The target was TsaB, the type 1 dimerization subunit of the tRNA (adenosine(37)-N6)-threonylcarbamoyltransferase complex from Candidatus Levybacteria.

Target sequence: MRNLLIIDTSDNKTIKIALEIDGRKEIVISDSKKLKSQTCLITIKQILEKKNLKPEDLSEIKVNKGPGSFTGLRVGISIANTFSHFLKIPVNGRKIGEIEEPVYN

Starting nanobody, numbered sequentially: QVQLVESGGGLVQAGGSLRLSCAASGYTSGILSMGWYRQAPGKERELVAGILPYVGSTYYADSVKGRFTISRDNAKNTVYLQMNSLKPEDTAVYYCAAITVSKGGGFYWGQGTQVTVSS

Here is the predicted structure of the unmutated complex.
Amino acid sequence: MRNLLIIDTSDNKTIKIALEIDGRKEIVISDSKKLKSQTCLITIKQILEKKNLKPEDLSEIKVNKGPGSFTGLRVGISIANTFSHFLKIPVNGRKIGEIEEPVYN
Amino acid sequence: QVQLVESGGGLVQAGGSLRLSCAASGYTSGILSMGWYRQAPGKERELVAGILPYVGSTYYADSVKGRFTISRDNAKNTVYLQMNSLKPEDTAVYYCAAITVSKGGGFYWGQGTQVTVSS
Repeated sequence: MRNLLIIDTSDNKTIKIALEIDGRKEIVISDSKKLKSQTCLITIKQILEKKNLKPEDLSEIKVNKGPGSFTGLRVGISIANTFSHFLKIPVNGRKIGEIEEPVYN
Repeated sequence: QVQLVESGGGLVQAGGSLRLSCAASGYTSGILSMGWYRQAPGKERELVAGILPYVGSTYYADSVKGRFTISRDNAKNTVYLQMNSLKPEDTAVYYCAAITVSKGGGFYWGQGTQVTVSS
């Protein structure tokens, strides 16, 4: 079973989270009016719970590395790298343990 | 800035238990995870246990599964490591760490607390 988490925080004011399970995708878009990292984490928790999945069930993560908002990109990329560190799953197809970096232009 | 203060280390006989605490202060709203790492003399620092706030997932190194439990007090930004059935091989300096949203890699470390397990 392939469970792909997709994180896009490239826009400063929105959070887009998608969960793809065996090729079928669900997308949630949230406004981020305060603490964007916490809102992103809560959104990820909610989309996983809706599908009766735990973070441990994820196979890989894709994160939008840019171009985009500096502060927005850091949120999504930092979350993706943190999940990869603890869950031992790749980010953007990179080797486990390799961090993803933003593209700011 | 995040500051981390550890407590609870000490000397204990094999088979005993200790509970480590780590309190985070400062700009805690950006914390993505907290965890415990350990370093024995001459060895690399290794991840022992971690917790992902909000999503609730925990991670344990294979060497401590079933013996150690990480937990978090959400109201106080404090994590605990309950260490049961301690072995001499668990002897190390234990460090609390927090990972935050940051340009520079986002790790903040406590000062470390010594855990010594005697035979």

All structures, and all judgements of whether a swap strengthened, weakened or preserved binding, were computed rather than measured.

## Positions 102 and 103

The first variant carried glycine in place of Ser102 and serine in place of Lys103, both in the binder's CDR3. Ser102 had formed a backbone hydrogen bond with the target's Arg74, and Lys103 had rested against its Phe70. Due to these swaps, the predicted interaction was severely undermined. No reliable pose emerged, although added loop flexibility or loss of the Phe70 contact may have contributed.

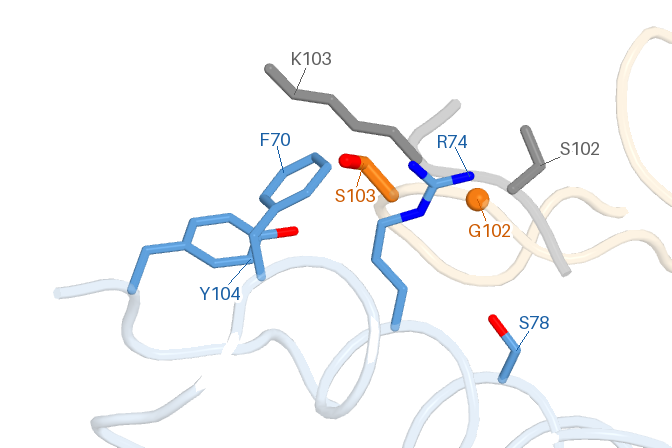
Glycine in place of Ser102 and serine in place of Lys103 near the target's Phe70 and Arg74, with old side chains gray, new ones orange and target residues blue. In every panel, a dashed line is a polar contact in that particular model; the text goes by what most predictions agree on, which may be fewer bonds.

## Glutamine at 55

Glutamine was introduced in place of Val55, a CDR2 residue lying against the target's Lys45, Pro55 and Phe83. Our model estimated that this greatly diminished binding. The complex could not be placed with confidence, but a longer, polar side chain plausibly suited this largely nonpolar site poorly.

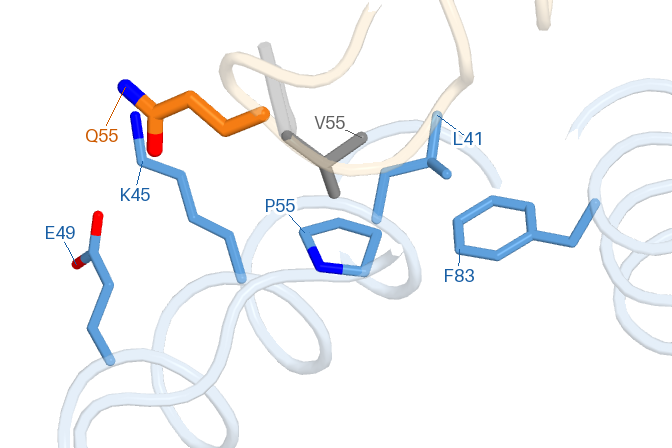
Glutamine in place of Val55, overlaid on the earlier pose near the target's Lys45, Pro55 and Phe83.

## Positions 54 and 57

This variant combined glycine in place of Tyr54 with aspartate in place of Ser57. Tyr54 had touched the target's Gln38, Leu41 and Ile42, hydrogen-bonding to the first, while Ser57 had touched its Pro55 and hydrogen-bonded to its Glu56. With both swaps in the sequence, predicted affinity was far lower. The pose was uncertain; lost packing at position 54 and repulsion between aspartate and Glu56 were both possible causes.

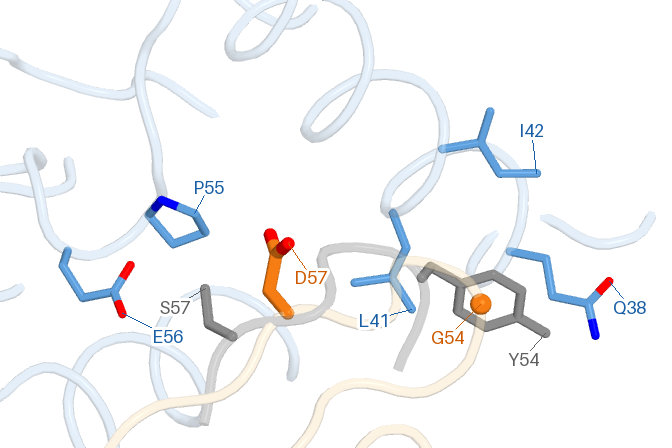
Glycine in place of Tyr54 and aspartate in place of Ser57, with the target's Gln38, Leu41, Ile42 and Glu56.

## Positions 57 and 103

Aspartate in place of Ser57, beside the target's Pro55 and Glu56, was next paired with arginine in place of Lys103, beside its Phe70. Due to this pair, the modelled interaction was weakened, again without a dependable pose. Since arginine preserved the positive charge, suspicion fell on the aspartate, though neither swap was tested alone.

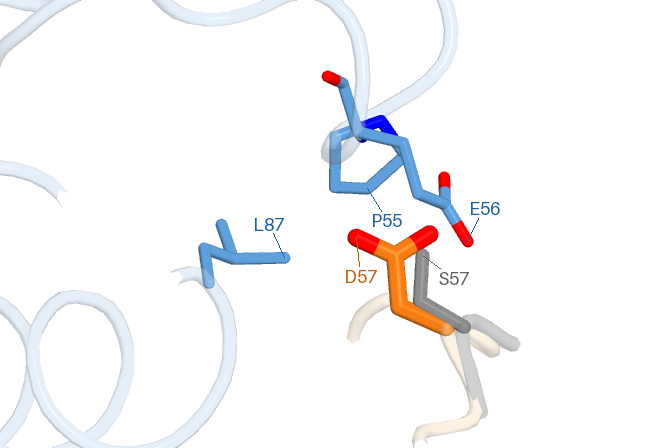
Aspartate in place of Ser57, overlaid on the earlier pose near the target's Pro55, Glu56 and Leu87.

## Glutamate at 55

Glutamate in place of Val55 revisited the site formed by the target's Lys45, Pro55 and Phe83. Our model estimated that binding diminished, and it offered no trustworthy pose. Glutamate might in principle have paired with Lys45, but both polar replacements pointed to a preference for a compact hydrophobic residue.

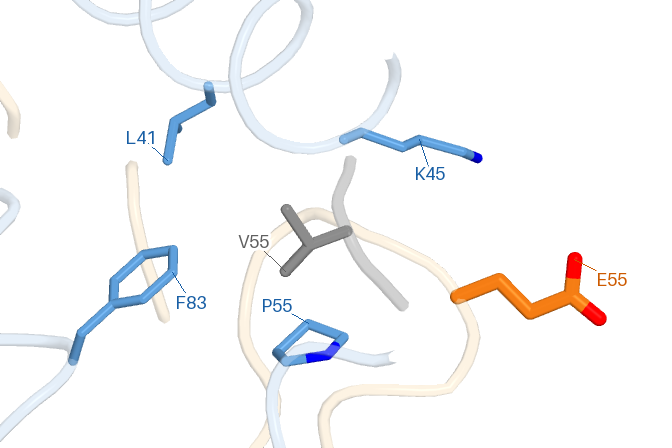
Glutamate in place of Val55, overlaid on the earlier pose near the target's Lys45, Pro55 and Phe83.

## Positions 29 and 54

Phenylalanine in place of Ser29, in CDR1, accompanied isoleucine in place of Tyr54. Ser29 had only grazed the target's Ser37 and Gln38, whereas Tyr54 had engaged its Gln38, Leu41 and Ile42. Once both swaps were present, predicted affinity was much higher, and this variant became the working design.

Ile54 retained all three packing contacts but lacked tyrosine's hydrogen bond to Gln38, which now bonded to the backbone of Phe29. The binder's Val55 also reached the target's Leu41. A closer fit against this helix may have explained the gain, which could not be assigned to either swap alone.

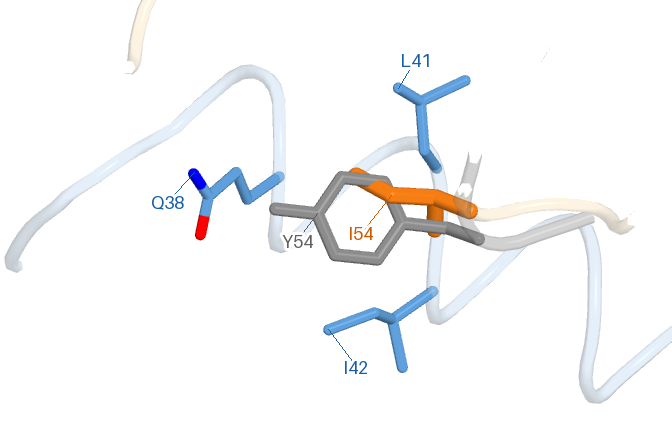
Isoleucine in place of Tyr54, with the target's Gln38, Leu41 and Ile42.

## Positions 33 and 59

Leucine in place of Ser33 was combined with phenylalanine in place of Tyr59. Both original residues had lain against the target's Phe86, and Tyr59 also against its Lys88. Due to these swaps, the computed interaction was badly undermined. Without a credible pose, crowding by leucine could not be distinguished from loss of the tyrosine hydroxyl.

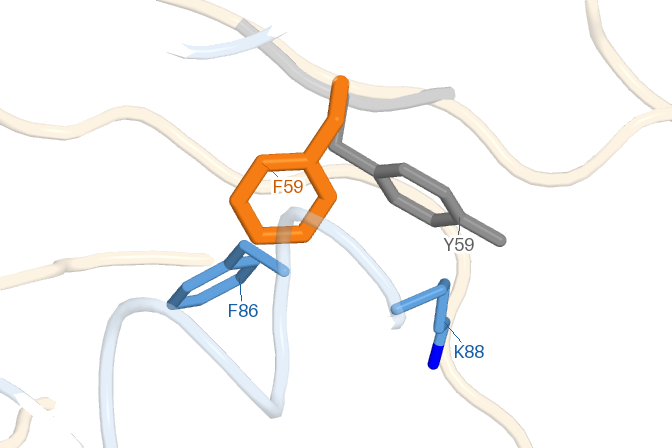
Phenylalanine in place of Tyr59, overlaid on the earlier pose near the target's Phe86 and Lys88.

## Glycine at 33

Glycine in place of Ser33 removed a side chain that had touched the target's Phe86. Our model estimated that this boosted binding, and the swap joined the working design. Gly33 only brushed the target's Thr82 and Phe86. The binder's Leu52, however, gained contacts with the target's Phe83 and Leu87, while Val55 lost its contact with Leu41. The freed space probably let Leu52 settle closer to the hydrophobic surface.

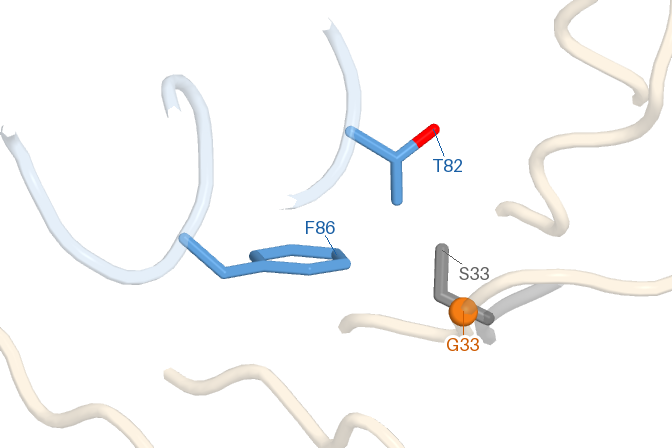
Glycine in place of Ser33, with the target's Thr82 and Phe86.

## Threonine at 54

Threonine was tried in place of Ile54, which lay against the target's Gln38, Leu41 and Ile42. With this swap, predicted affinity was essentially unchanged, and isoleucine was retained. Thr54 still met Leu41 and Ile42, suggesting that a small branched side chain sufficed. The binder's Gly105 gained a backbone hydrogen bond to the target's Ser78, perhaps offsetting lost packing against Gln38, Ser78 and Phe86.

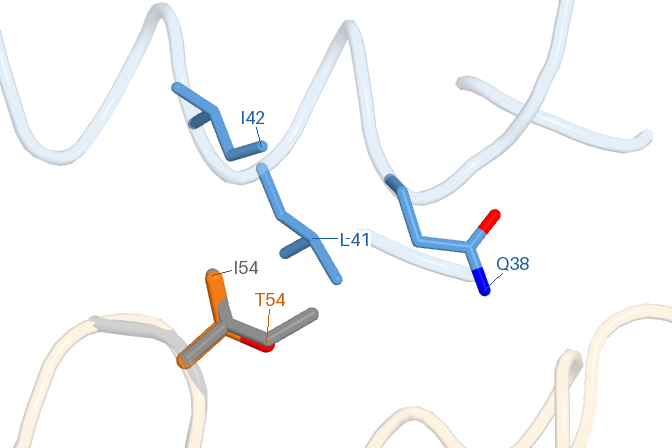
Threonine in place of Ile54, with the target's Gln38, Leu41 and Ile42.

## Lysine at 33

Lysine was placed at the position of Gly33, which had scarcely reached the target's Thr82 and Phe86. Due to this swap, the predicted interaction was sharply weakened. Lys33 packed against Phe86, but framework residues Tyr37 and Leu47 lost, respectively, a hydrogen bond and a packing contact with the target's His85. The backbone bond from Phe29 also moved from the target's Gln38 to Ser37. A long side chain apparently displaced the binder, consistent with the leucine variant.

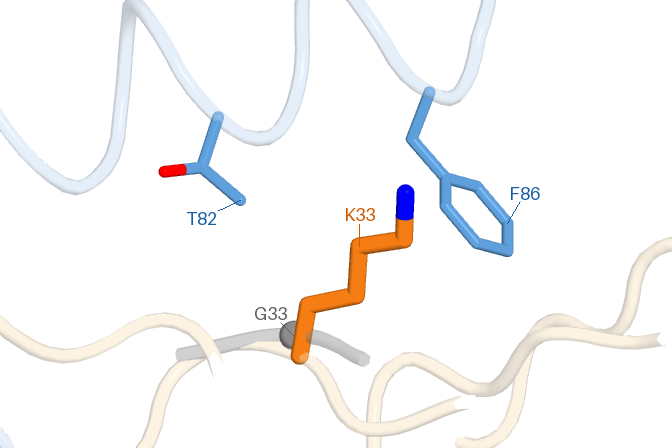
Lysine in place of Gly33, with the target's Thr82 and Phe86.

## Isoleucine at 34

Isoleucine in place of Met34 altered a CDR1 residue in marginal contact with the target's Phe86. Our model estimated that binding hardly changed, and the swap was not kept. The contact remained marginal, probably because this side chain faced the nanobody's core.

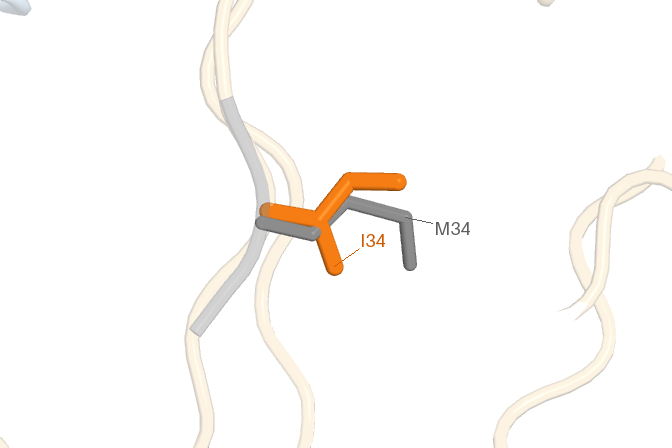
Isoleucine in place of Met34, with no target residue near enough to be shown.

## Glutamate at 103

Glutamate in place of Lys103 reversed the charge of a residue that by then only skimmed the target's Arg74. With glutamate in the sequence, predicted affinity was about the same, so lysine stayed. Glu103 grazed the target's Phe70 and Arg74 without forming a salt bridge, and the binder's Tyr59 lost contact with Phe86. Position 103 seemed too peripheral for its charge to matter.

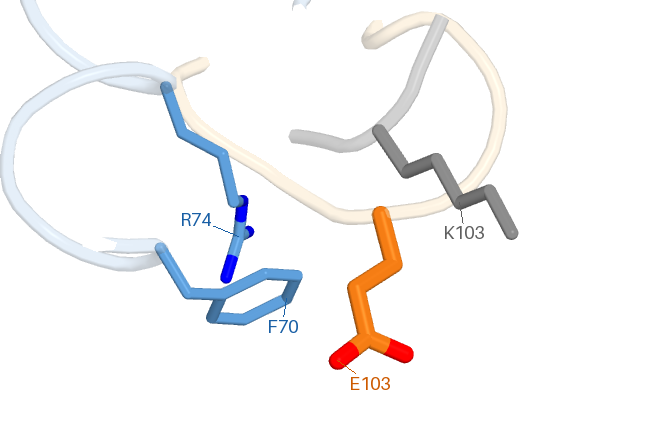
Glutamate in place of Lys103, with the target's Phe70 and Arg74.

## Positions 57 and 104

Arginine in place of Ser57 was paired with alanine in place of Gly104. Ser57 had engaged the target's Pro55 and Glu56, while Gly104 had no persistent contact. Due to these swaps, the modelled interaction was heavily undermined.

Arg57 kept the Pro55 contact and formed a salt bridge with Glu56, but approached the target's positively charged Lys54. Although the binder's Tyr59 reached the target's Leu87, Leu47 lost contact with His85, and Leu52 with Phe83 and Leu87. Repulsion and lost packing may have outweighed the salt bridge, or Ala104, which made no steady contact, may have constrained CDR3.

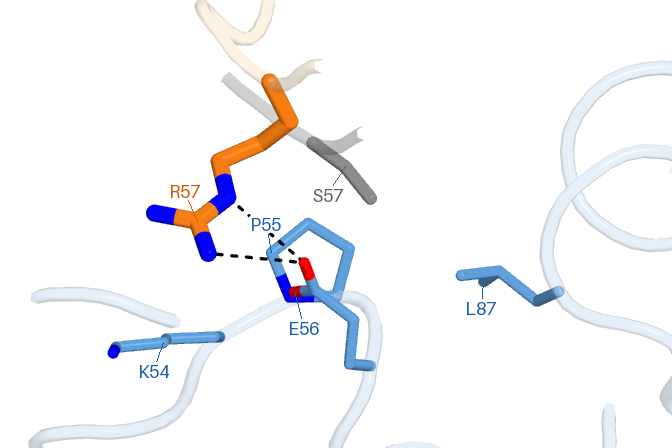
Arginine in place of Ser57, with the target's Lys54, Pro55 and Glu56.

## Phenylalanine at 34

Phenylalanine in place of Met34 enlarged a residue that had only brushed the target's Phe86. Our model estimated no appreciable change in binding, and methionine remained. The ring made no firmer contact, again suggesting a position outside the interface proper.

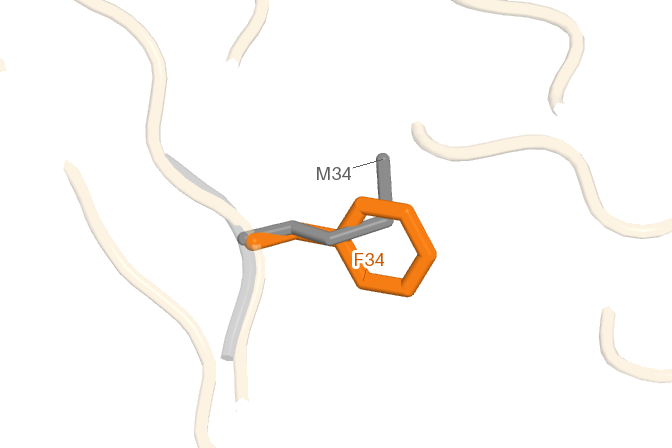
Phenylalanine in place of Met34, with no target residue within drawing range.

## Tyrosine at 57

Tyrosine was introduced in place of Ser57, the neighbour of the target's Pro55 and hydrogen-bond partner of its Glu56. Once tyrosine was present, predicted affinity was higher, and this variant became the working design.

Tyr57 packed against the target's Pro55, Glu56, Phe86 and Leu87, exchanging the Glu56 hydrogen bond for one to the backbone of Phe86. The binder's Leu52 lost contact with Leu87, and Ile54 with Gln38. A neutral ring spanning two target segments probably more than compensated, while avoiding the charge conflicts possible with aspartate or arginine.

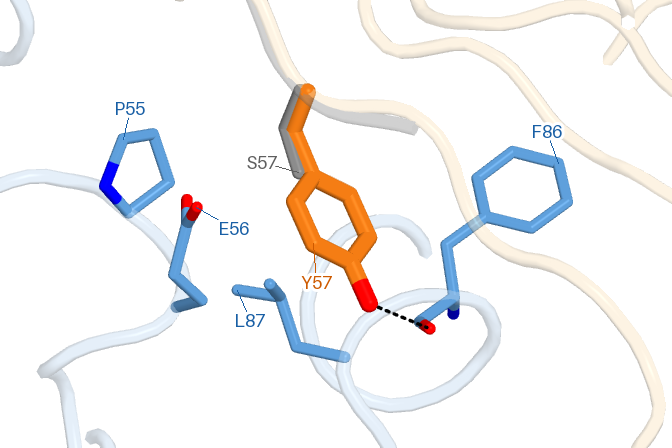
Tyrosine in place of Ser57, with the target's Pro55, Glu56, Phe86 and Leu87.

## Positions 59 and 107

Glutamine in place of Tyr59 was combined with asparagine in place of Phe107. Tyr59 had rested against the target's Phe86 and Lys88, and Phe107 against its His85. Due to these swaps, the predicted interaction was greatly weakened.

Gln59 barely reached Phe86, and Asn107 had no stable partner. The binder's Tyr37 also lost its hold on His85, and Phe29 its contact with the target's Leu35. New contacts from CDR3 to the target's Asn81 and Glu101 apparently could not replace the aromatic packing, though each swap's share remained unresolved.

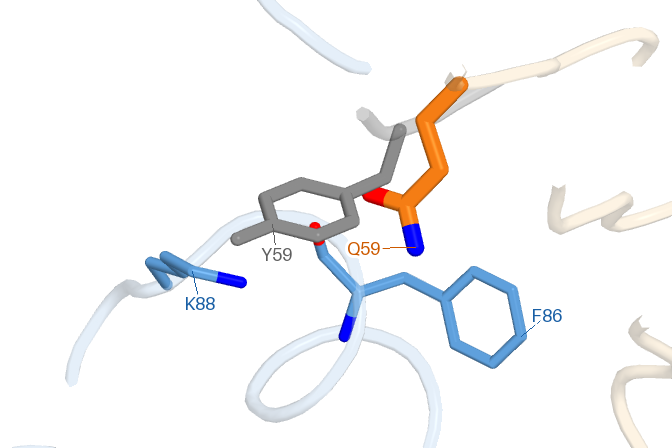
Glutamine in place of Tyr59, with the target's Phe86 and Lys88.

## The design and the target's preferences

The best design carried Phe29, Gly33, Ile54 and Tyr57. It had a confidently modelled interface and was predicted to bind far better than the starting nanobody.

Final sequence: QVQLVESGGGLVQAGGSLRLSCAASGYTFGILGMGWYRQAPGKERELVAGILPIVGYTYYADSVKGRFTISRDNAKNTVYLQMNSLKPEDTAVYYCAAITVSKGGGFYWGQGTQVTVSS

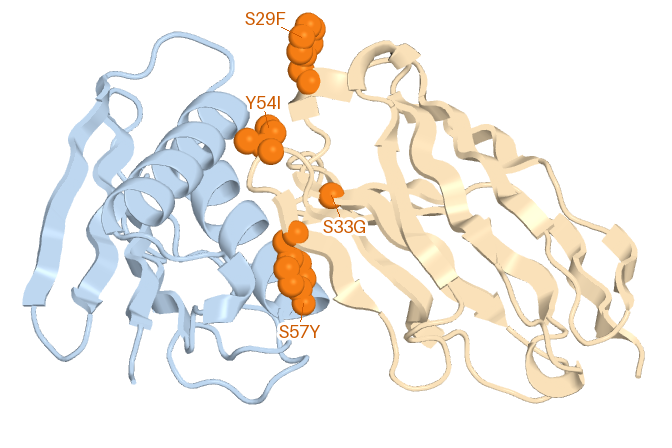
The final complex, with the target pale blue, the binder pale orange and side chains differing from the start shown as orange spheres.

The predictions favored hydrophobic and aromatic coverage of the target's helical surface around Phe83, His85 and Phe86. The binder's Leu47, Leu52, Tyr57, Tyr59 and Ile99 surrounded Phe86, while Tyr37 and Phe107 flanked His85. Leu32 and Val101 extended the interface toward the target's Ile79 and Arg74, and Phe29 bonded through its backbone to Gln38.

The preferred side chains were compact and hydrophobic at binder position 55, and aromatic with a hydrogen-bond donor at 57. Glycine was best at 33, branched isoleucine or threonine served at 54, and positions 34 and 103 tolerated the single swaps tried. The predictions disfavored bulk at 33 and long polar residues at 55. On the weaker evidence of paired swaps, they also argued against charge at 57, glycine at 54 or 102, and removing the rings at 59 and 107.